Q: The target is an exonuclease domain-containing protein: MDRRATVGGHAGLLNVIDLEATCWDGQPPPGEVSEIVEIGLAVVDLDARERVGRHRILVRPTRSRVSAFCTELTGITQAEADRGVSLARACDTLVREHGAGARPWASWGDYDRKQFVRQCAADGVPYPFGHPAERAHTNAKAVFTEAHGLRRRPGMAQALEIAGLPLAGRHHRGVDDAWNIAALVLRLADRDAWPGSC

The starting antibody Fv, numbered sequentially along each chain, is: VH: EVQLVQSGAEVKKPGESLKISCKGSGYEDNNYWIAWVRQMPGKGLEWMGMIKMLNLVIRYSPSFQGQVTISADKSITTAYLQWSSLKASDTAMYYCARVYYSKSLFEMYWGQGTLVTVSS VL: DIVMTQTPLSSPVTLGQPASISCRSSQSLLLYKGYNRLSWLQQRPGQPPRLLIYKASDRASGVPDRFSGSGAGTDFTLKISRVEAEDVGVYYCMQSNPMRLTFGGGTKVEIK

Folding the sequences together gives this model.
Amino acid sequence: MDRRATVGGHAGLLNVIDLEATCWDGQPPPGEVSEIVEIGLAVVDLDARERVGRHRILVRPTRSRVSAFCTELTGITQAEADRGVSLARACDTLVREHGAGARPWASWGDYDRKQFVRQCAADGVPYPFGHPAERAHTNAKAVFTEAHGLRRRPGMAQALEIAGLPLAGRHHRGVDDAWNIAALVLRLADRDAWPGSC
Amino acid sequence: EVQLVQSGAEVKKPGESLKISCKGSGYEDNNYWIAWVRQMPGKGLEWMGMIKMLNLVIRYSPSFQGQVTISADKSITTAYLQWSSLKASDTAMYYCARVYYSKSLFEMYWGQGTLVTVSS
Amino acid sequence: DIVMTQTPLSSPVTLGQPASISCRSSQSLLLYKGYNRLSWLQQRPGQPPRLLIYKASDRASGVPDRFSGSGAGTDFTLKISRVEAEDVGVYYCMQSNPMRLTFGGGTKVEIK
Repeated sequence: MDRRATVGGHAGLLNVIDLEATCWDGQPPPGEVSEIVEIGLAVVDLDARERVGRHRILVRPTRSRVSAFCTELTGITQAEADRGVSLARACDTLVREHGAGARPWASWGDYDRKQFVRQCAADGVPYPFGHPAERAHTNAKAVFTEAHGLRRRPGMAQALEIAGLPLAGRHHRGVDDAWNIAALVLRLADRDAWPGSC
Repeated sequence: EVQLVQSGAEVKKPGESLKISCKGSGYEDNNYWIAWVRQMPGKGLEWMGMIKMLNLVIRYSPSFQGQVTISADKSITTAYLQWSSLKASDTAMYYCARVYYSKSLFEMYWGQGTLVTVSS
Repeated sequence: DIVMTQTPLSSPVTLGQPASISCRSSQSLLLYKGYNRLSWLQQRPGQPPRLLIYKASDRASGVPDRFSGSGAGTDFTLKISRVEAEDVGVYYCMQSNPMRLTFGGGTKVEIK
């Protein structure tokens, strides 16, 4: 009679997130810092074993510009970033439309969690993932590494190859990464290796 | 299944022009770079420049800016490297390479090379 | 501009023994999210180069697991756990920048 598997409303829903951020070939220009410009979200139904949502939230940077290097790496132009919502609005969307305040979430590594913590604090925006960090966030890279007995933690593309899964959406880099990570999560769940999937 | 086929070996005299080609196949889109790389006899690899096939943006290495012209015809998936006036020091193997770069993946496929010999 | 320095210049090894190649970059190759834009290429005698490792440690498709990459920031290493006859050739590190490519000077691996 353990009810912790149903935290976040609909039982078995998981938010898989991949961020894109302003970045440079080297150090940022004076006065600029890396900021979220895109939140890629894939919603996974762990009970049904399927990806059930795919969402993209553009976020307007206020302390940086989108460099040519960043556009080449992320596919996001300055013009697109300028049409993004504020970080506050993006976090509100995560909570209100995607249950982020209660739903567990995952990313490939710890960067995305740390970037939300840093940027929400700097901007005075409430952190959208309301549960204690140790219960709300899962590092899918770490779970994958352990489940496959790997000596080194693989990048997402290498993990897809190891798992025998295709790389979807090769030129749509941001939200496609969340979608691909979600496929890896489902493969782990199918092996009974995803936390709470039993 | 990705293939890059370069034009055949060339024997030229100093002062002559030359245009060599790199034809790709097995691609699903044009969202990649074609890089040109020189390898002088017995030496390492030198990046000359590259062209993005999607939008034809060109980037040259500072060492080769003004020394060669990079171009492409995306209707036949072909990139070109061109000299207006060859020098004996241009004798080298010239490779093209398809480069796909993102934060998540890097792919690189090489053509077979084109040997260019420039001698009087 | 980025300078990539490889050591050693030549690495004669006994068949079946390990080989280790170092690459140093004049600038950090680290990107946000903690991955490194460092690749390793193999050029067998008379052949074009081929990609072995990308993002410092990820093997390209079809590359045997005796090849491993490590390192971060400015210092990187390629290891071959057991050198085979087909591994003879020149190995290059390369920074994988979408705006430009930069090669190291190369390391010749040969059987002694």

A: All structures and binding outcomes discussed here are computed predictions, not measurements.

Q: What does heavy Y101F + L105D do? Heavy Tyr101 grazes target Glu72 and Leu73, and heavy Leu105 rests against target Ala157.

A: Predicted affinity is about the same, so the starting design remains the current lead. Heavy Phe101 keeps the faint contacts, heavy Asp105 leaves Ala157 and just brushes target Leu167, and light Pro98 gains contact with target Leu73. The substitutions could each be neutral or could cancel out.

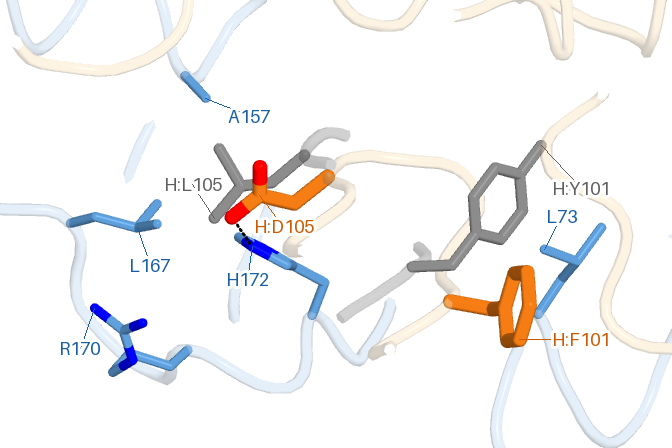
Heavy Y101F + L105D near target Leu73, Ala157 and Leu167, with old side chains gray, new ones orange and target residues blue. Dashes in these pictures mark polar contacts in a single prediction; the discussion ignores those that don't recur across predictions.

Q: And light Y35N + P98M? Light Tyr35 skims target Leu73, while light Pro98 sits against target Phe69 and Glu72.

A: This variant is predicted to weaken binding and is dropped. Light Met98 keeps proline's partners, and light Asn35 has no lasting contact. Elsewhere, light Arg100 loses its salt bridge to target Asp25, and light Tyr32 and Met99 lose packing against target Tyr111 and Phe69, respectively. The rigid proline may hold its loop in shape, though neither substitution is tested alone.

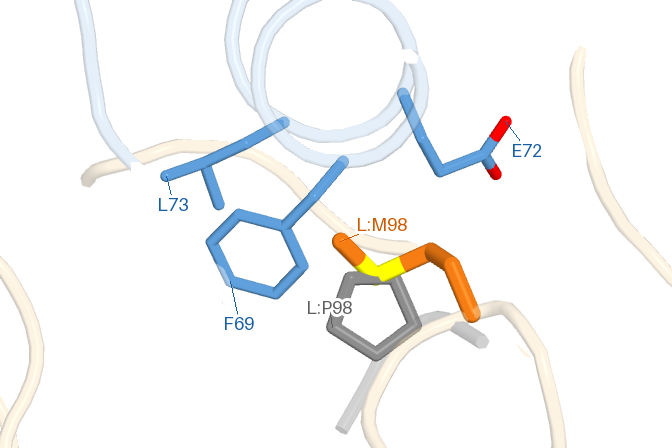
Light P98M beside target Phe69, Glu72 and Leu73.

Q: What about heavy E28D + Y101F? Heavy Glu28 has no stable partner, and heavy Tyr101 only grazes target Glu72 and Leu73.

A: Predicted affinity increases, and this becomes the current lead. Neither new residue adds a contact, but light Pro98 again reaches target Leu73, as in the other Y101F variant. Removing the hydroxyl may let this nonpolar patch settle, but the contacts do not show which substitution matters.

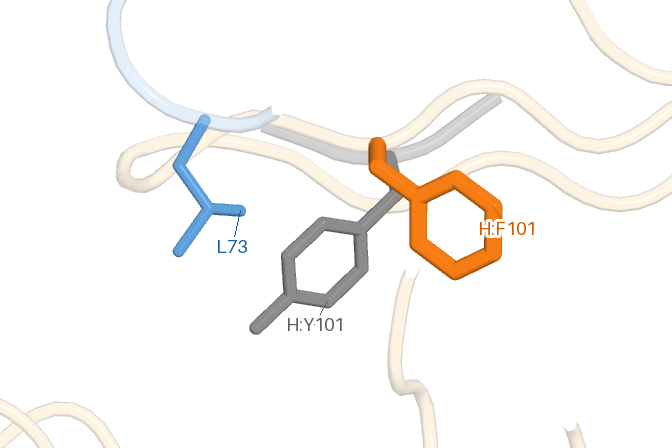
Heavy Y101F next to target Leu73.

Q: In the current lead, light Leu31 lies against target Phe69 and Leu73. How does light L31I fare?

A: Predicted affinity holds level, and leucine stays. Light Ile31 keeps Phe69 but loses Leu73, suggesting that the latter contact contributes little.

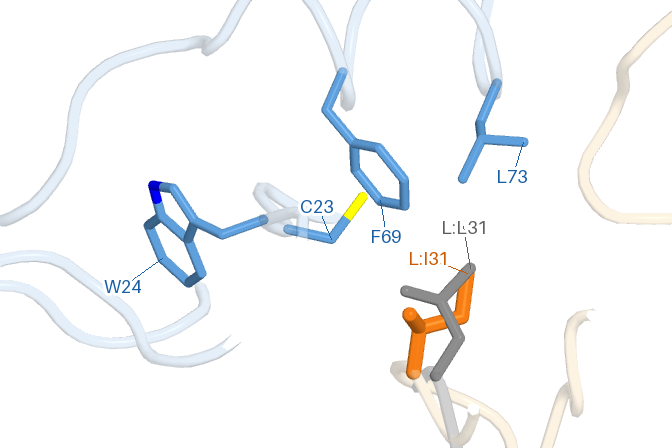
Light L31I with target Phe69 and Leu73.

Q: And light L31V, a smaller side chain facing the same pair?

A: It is expected neither to help nor to hurt, and is not kept. Light Val31 also retains only target Phe69, while heavy Lys103 gains a backbone hydrogen bond with target Leu73. The position seems to accept various branched nonpolar residues.

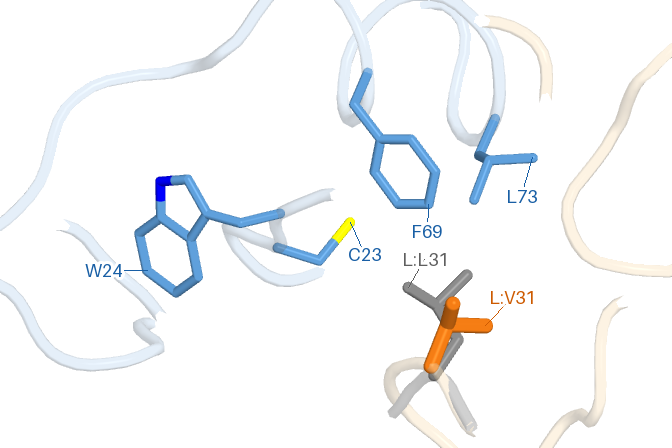
Light L31V with target Phe69 and Leu73.

Q: Light Asn97 hydrogen-bonds to target Asp25 and leans on target Phe69. What happens with light N97H?

A: Predicted affinity decreases, so asparagine stays. Light His97 keeps both contacts and also presses against Asp25. Heavy Lys103 and light Tyr32 gain contact with target Leu73, but light Pro98 loses it, and light Met99 loses target Ala68. The bulkier ring may displace its neighbors in CDR-L3.

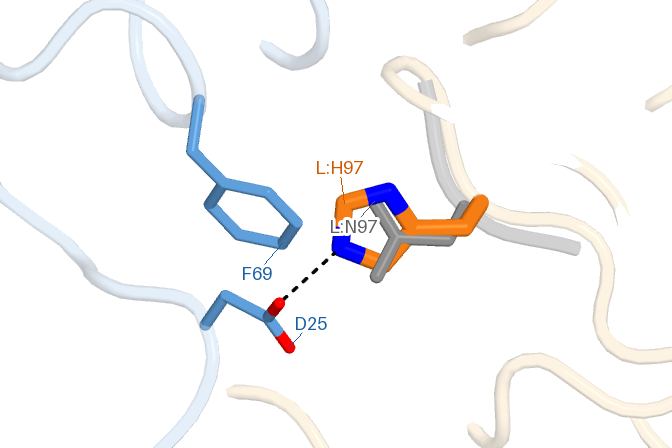
Light N97H beside target Asp25 and Phe69.

Q: What of light K33L + D58T? Light Lys33 forms salt bridges with target Asp18 and Asp112, hydrogen-bonds to the target Leu19 backbone and lies along target Tyr111. Light Asp58 touches target Gln158.

A: The pair is expected to hurt and is set aside. Light Leu33 keeps only Tyr111, while light Thr58 still meets Gln158. Heavy Lys103 gains hydrogen bonds to the backbones of target Leu19 and Leu73. Losing a positive charge among acidic residues is the likeliest cause, although D58T may contribute.

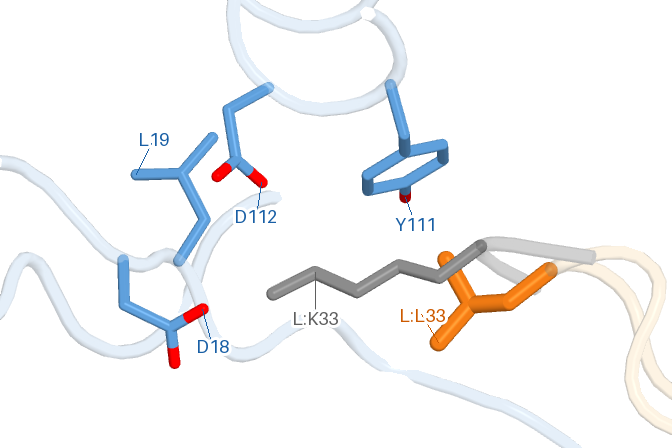
Light K33L among target Asp18, Leu19, Tyr111 and Asp112.

Q: Heavy Lys103 makes salt bridges with target Asp18, Glu20 and Asp177. What does heavy K103S do?

A: It is predicted to strengthen binding and joins the current lead. Heavy Ser103 hydrogen-bonds to Glu20 and pairs backbone to backbone with target Leu73. Light Lys33 trades its salt bridge to target Asp112 for one to Glu20. Two lysines may have been competing for one acidic pocket, where a small polar residue eases crowding and repulsion.

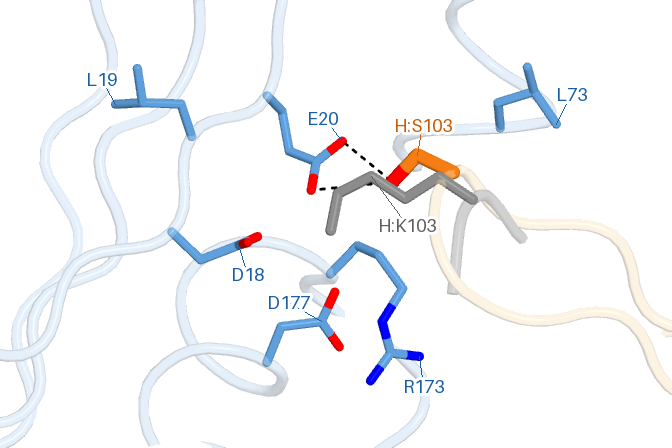
Heavy K103S with target Asp18, Glu20, Leu73 and Asp177.

Q: How about heavy S103K + light D58E + light M99F? Heavy Ser103 bonds to target Glu20 and Leu73, light Asp58 bonds to the target Gly155 backbone, and light Met99 covers target Ala68 and Phe69.

A: Predicted affinity decreases sharply, and none is kept. Heavy Lys103 regains its salt bridges, light Lys33 switches from Glu20 back to target Asp112, and light Pro98 loses Leu73. Light Glu58 and Phe99 preserve the old contacts, with Glu58 adding target Gln158. Given the result for K103S alone, lysine probably explains part of the drop, but the larger light-chain residues may add to it.

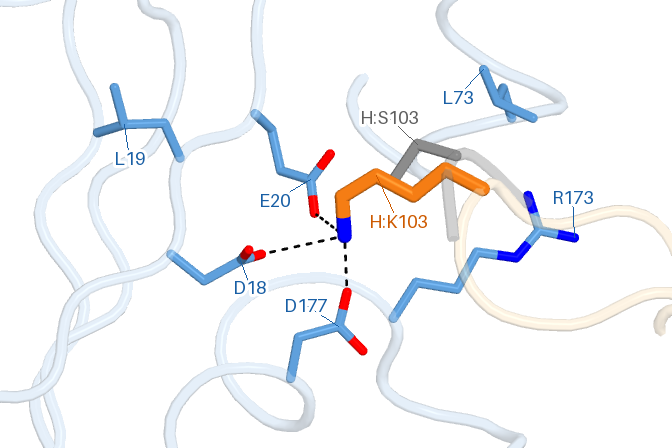
Heavy S103K with target Asp18, Glu20, Leu73 and Asp177.

Q: What comes of heavy V57E + light Y35D + light R37F? Heavy Val57 and light Tyr35 have no lasting contacts here. Light Arg37 forms a salt bridge with target Asp25 and touches target Phe69.

A: Together they are expected to help, and all enter the current lead. Light Phe37 gives up the salt bridge and nestles against target Phe69 and Leu73. Light Tyr32 gains target Leu73, Thr74 and a hydrogen bond to the target Ala21 backbone while leaving target Tyr111, and light Leu31 leaves Leu73. Light Asp35 finds no partner, and heavy Glu57 sits near the like-charged target Glu72. Better nonpolar packing is a plausible reason, but no single substitution can be credited.

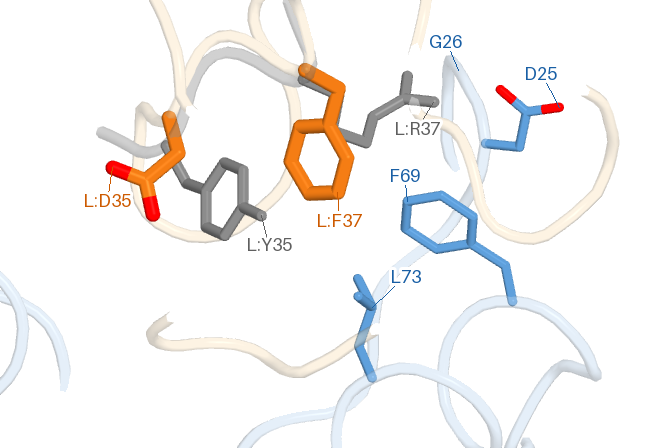
Light Y35D + R37F near target Asp25, Phe69 and Leu73.

Q: Heavy Asn31 brushes target His171 and Arg173. Does heavy N31F matter?

A: Predicted affinity hardly moves, so the current lead stands. Heavy Phe31 rests on His171 and heavy Lys52 adds packing against target Glu72, apparently to little effect.

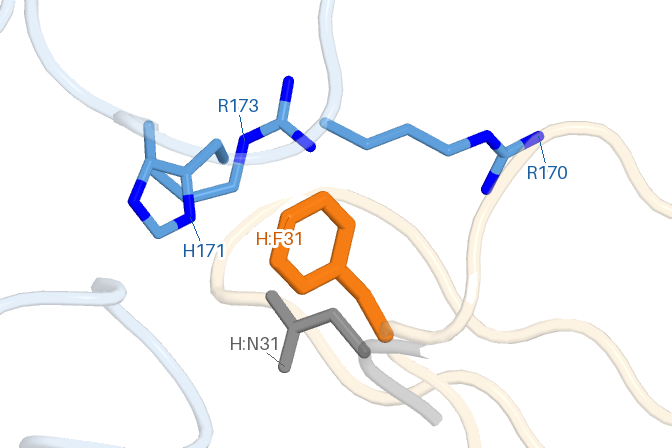
Heavy N31F near target His171 and Arg173.

Q: And heavy D29E + K52N + Y100Q? Heavy Asp29 and Lys52 form salt bridges with target Arg170 and Glu72, respectively. Heavy Tyr100 hydrogen-bonds to target Arg173 and the target His171 backbone.

A: No clear change in binding is predicted, and the variant is not adopted. All three new residues make only glancing contacts, but heavy Arg59 picks up a salt bridge to Glu72. That may compensate, or the lost contacts may be worth little.

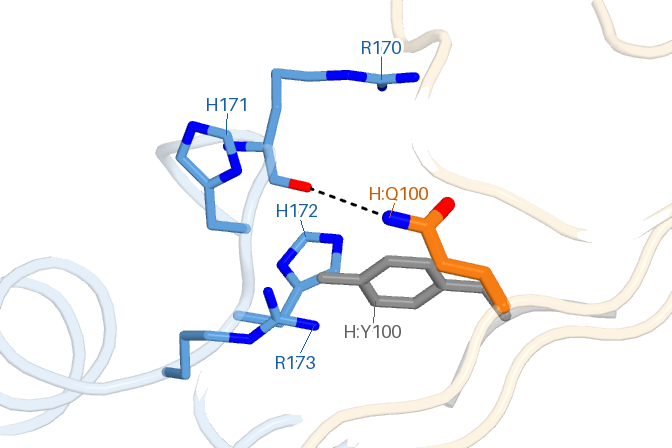
Heavy Y100Q beside target Arg170, His171 and Arg173.

Q: What about heavy D28T + N30T + E107Q? Of these residues, only heavy Asp28 currently holds a contact, a hydrogen bond from its backbone to target Arg170.

A: The current lead stays, as predicted affinity is similar. None of the new residues engages the target steadily, and heavy Lys52 adds packing against target Glu72. The lost bond appears dispensable.

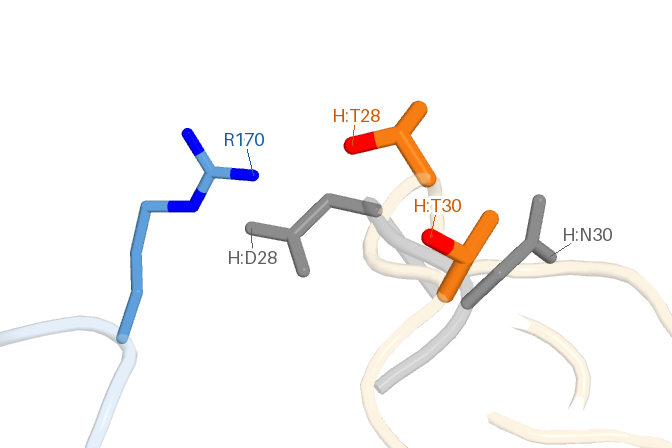
Heavy D28T + N30T near target Arg170.

Q: Heavy Asn30 and Val99 both lack stable target contacts. How does heavy N30D + V99A do?

A: It is predicted to be roughly neutral and is left out. Both positions remain unengaged. New hydrogen bonds link heavy Ser102 to target His172 and light Arg59 to target Gln158, without evident benefit.

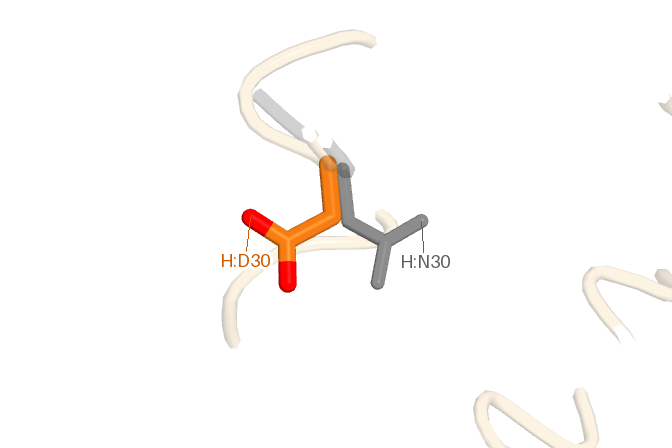
Heavy N30D, with no target residue near enough to draw.

Q: And heavy D29F + light R59Y? Heavy Asp29 pairs with target Arg170, and light Arg59 skims target Gln158.

A: Expected binding is much the same, so neither is carried forward. Heavy Phe29 loses Arg170, while light Tyr59 hydrogen-bonds to target Arg152 and, through its backbone, to Gln158. Loss and gain may balance.

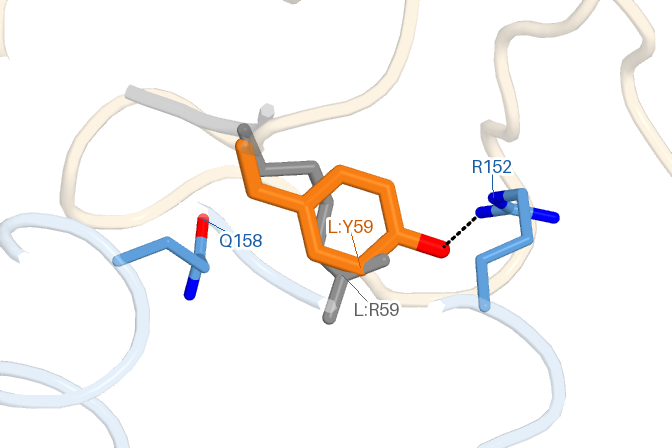
Light R59Y with target Arg152 and Gln158.

Q: What does heavy N31R + light R59Q do? Heavy Asn31 grazes target His171 and Arg173, as light Arg59 does target Gln158.

A: Predicted affinity is essentially unchanged, and the current lead remains. Heavy Arg31 approaches the like-charged Arg173, and light Gln59 still only skims Gln158. Both positions seem too loosely engaged to matter much.

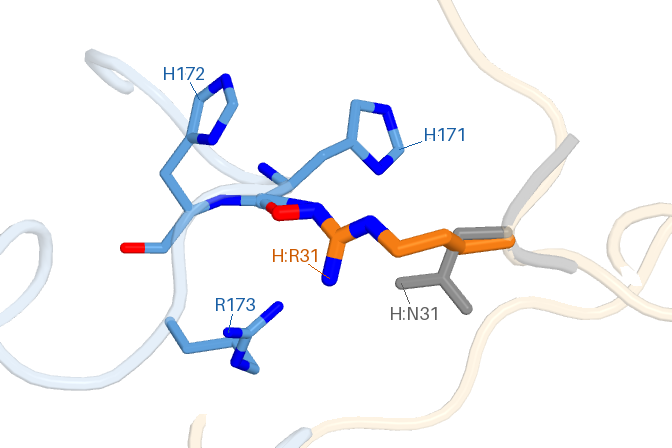
Heavy N31R near target His171, His172 and Arg173.

Q: Which design is best overall?

A: It carries heavy E28D + V57E + Y101F + K103S and light Y35D + R37F. Its predicted affinity is far above that of the start, and its interface is modelled with confidence: VH: EVQLVQSGAEVKKPGESLKISCKGSGYDDNNYWIAWVRQMPGKGLEWMGMIKMLNLEIRYSPSFQGQVTISADKSITTAYLQWSSLKASDTAMYYCARVYFSSSLFEMYWGQGTLVTVSS VL: DIVMTQTPLSSPVTLGQPASISCRSSQSLLLYKGDNFLSWLQQRPGQPPRLLIYKASDRASGVPDRFSGSGAGTDFTLKISRVEAEDVGVYYCMQSNPMRLTFGGGTKVEIK

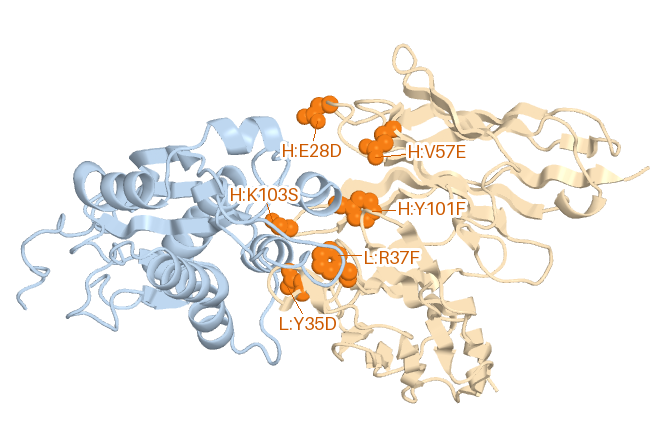
The whole final complex, with the target pale blue, the binder pale orange and side chains that differ from the start as orange spheres.

Q: What does this target want from a binder?

A: At the acidic pocket of target Asp18, Glu20 and Asp177, the predictions favor a single lysine, light Lys33, supported by neutral hydrogen-bond donors: heavy Ser103, heavy Ser104 and light Tyr32. Around target Phe69 and Leu73, they favor nonpolar side chains, namely light Phe37, Pro98 and Met99, with leucine, isoleucine or valine at light position 31. Light Asn97 and Arg100 supply polar partners for target Asp25, as heavy Trp33 and Lys52 do for target Glu72, although that lysine looks replaceable.

The predictions disfavor a second lysine at heavy position 103, histidine at light position 97, and the combinations that remove light Lys33 or Pro98. Substitutions facing target Arg170, His171 and Arg173 from heavy CDR-H1 make little difference. A salt bridge alone is a poor guide to predicted affinity, because its value seems to depend on how it affects neighboring contacts.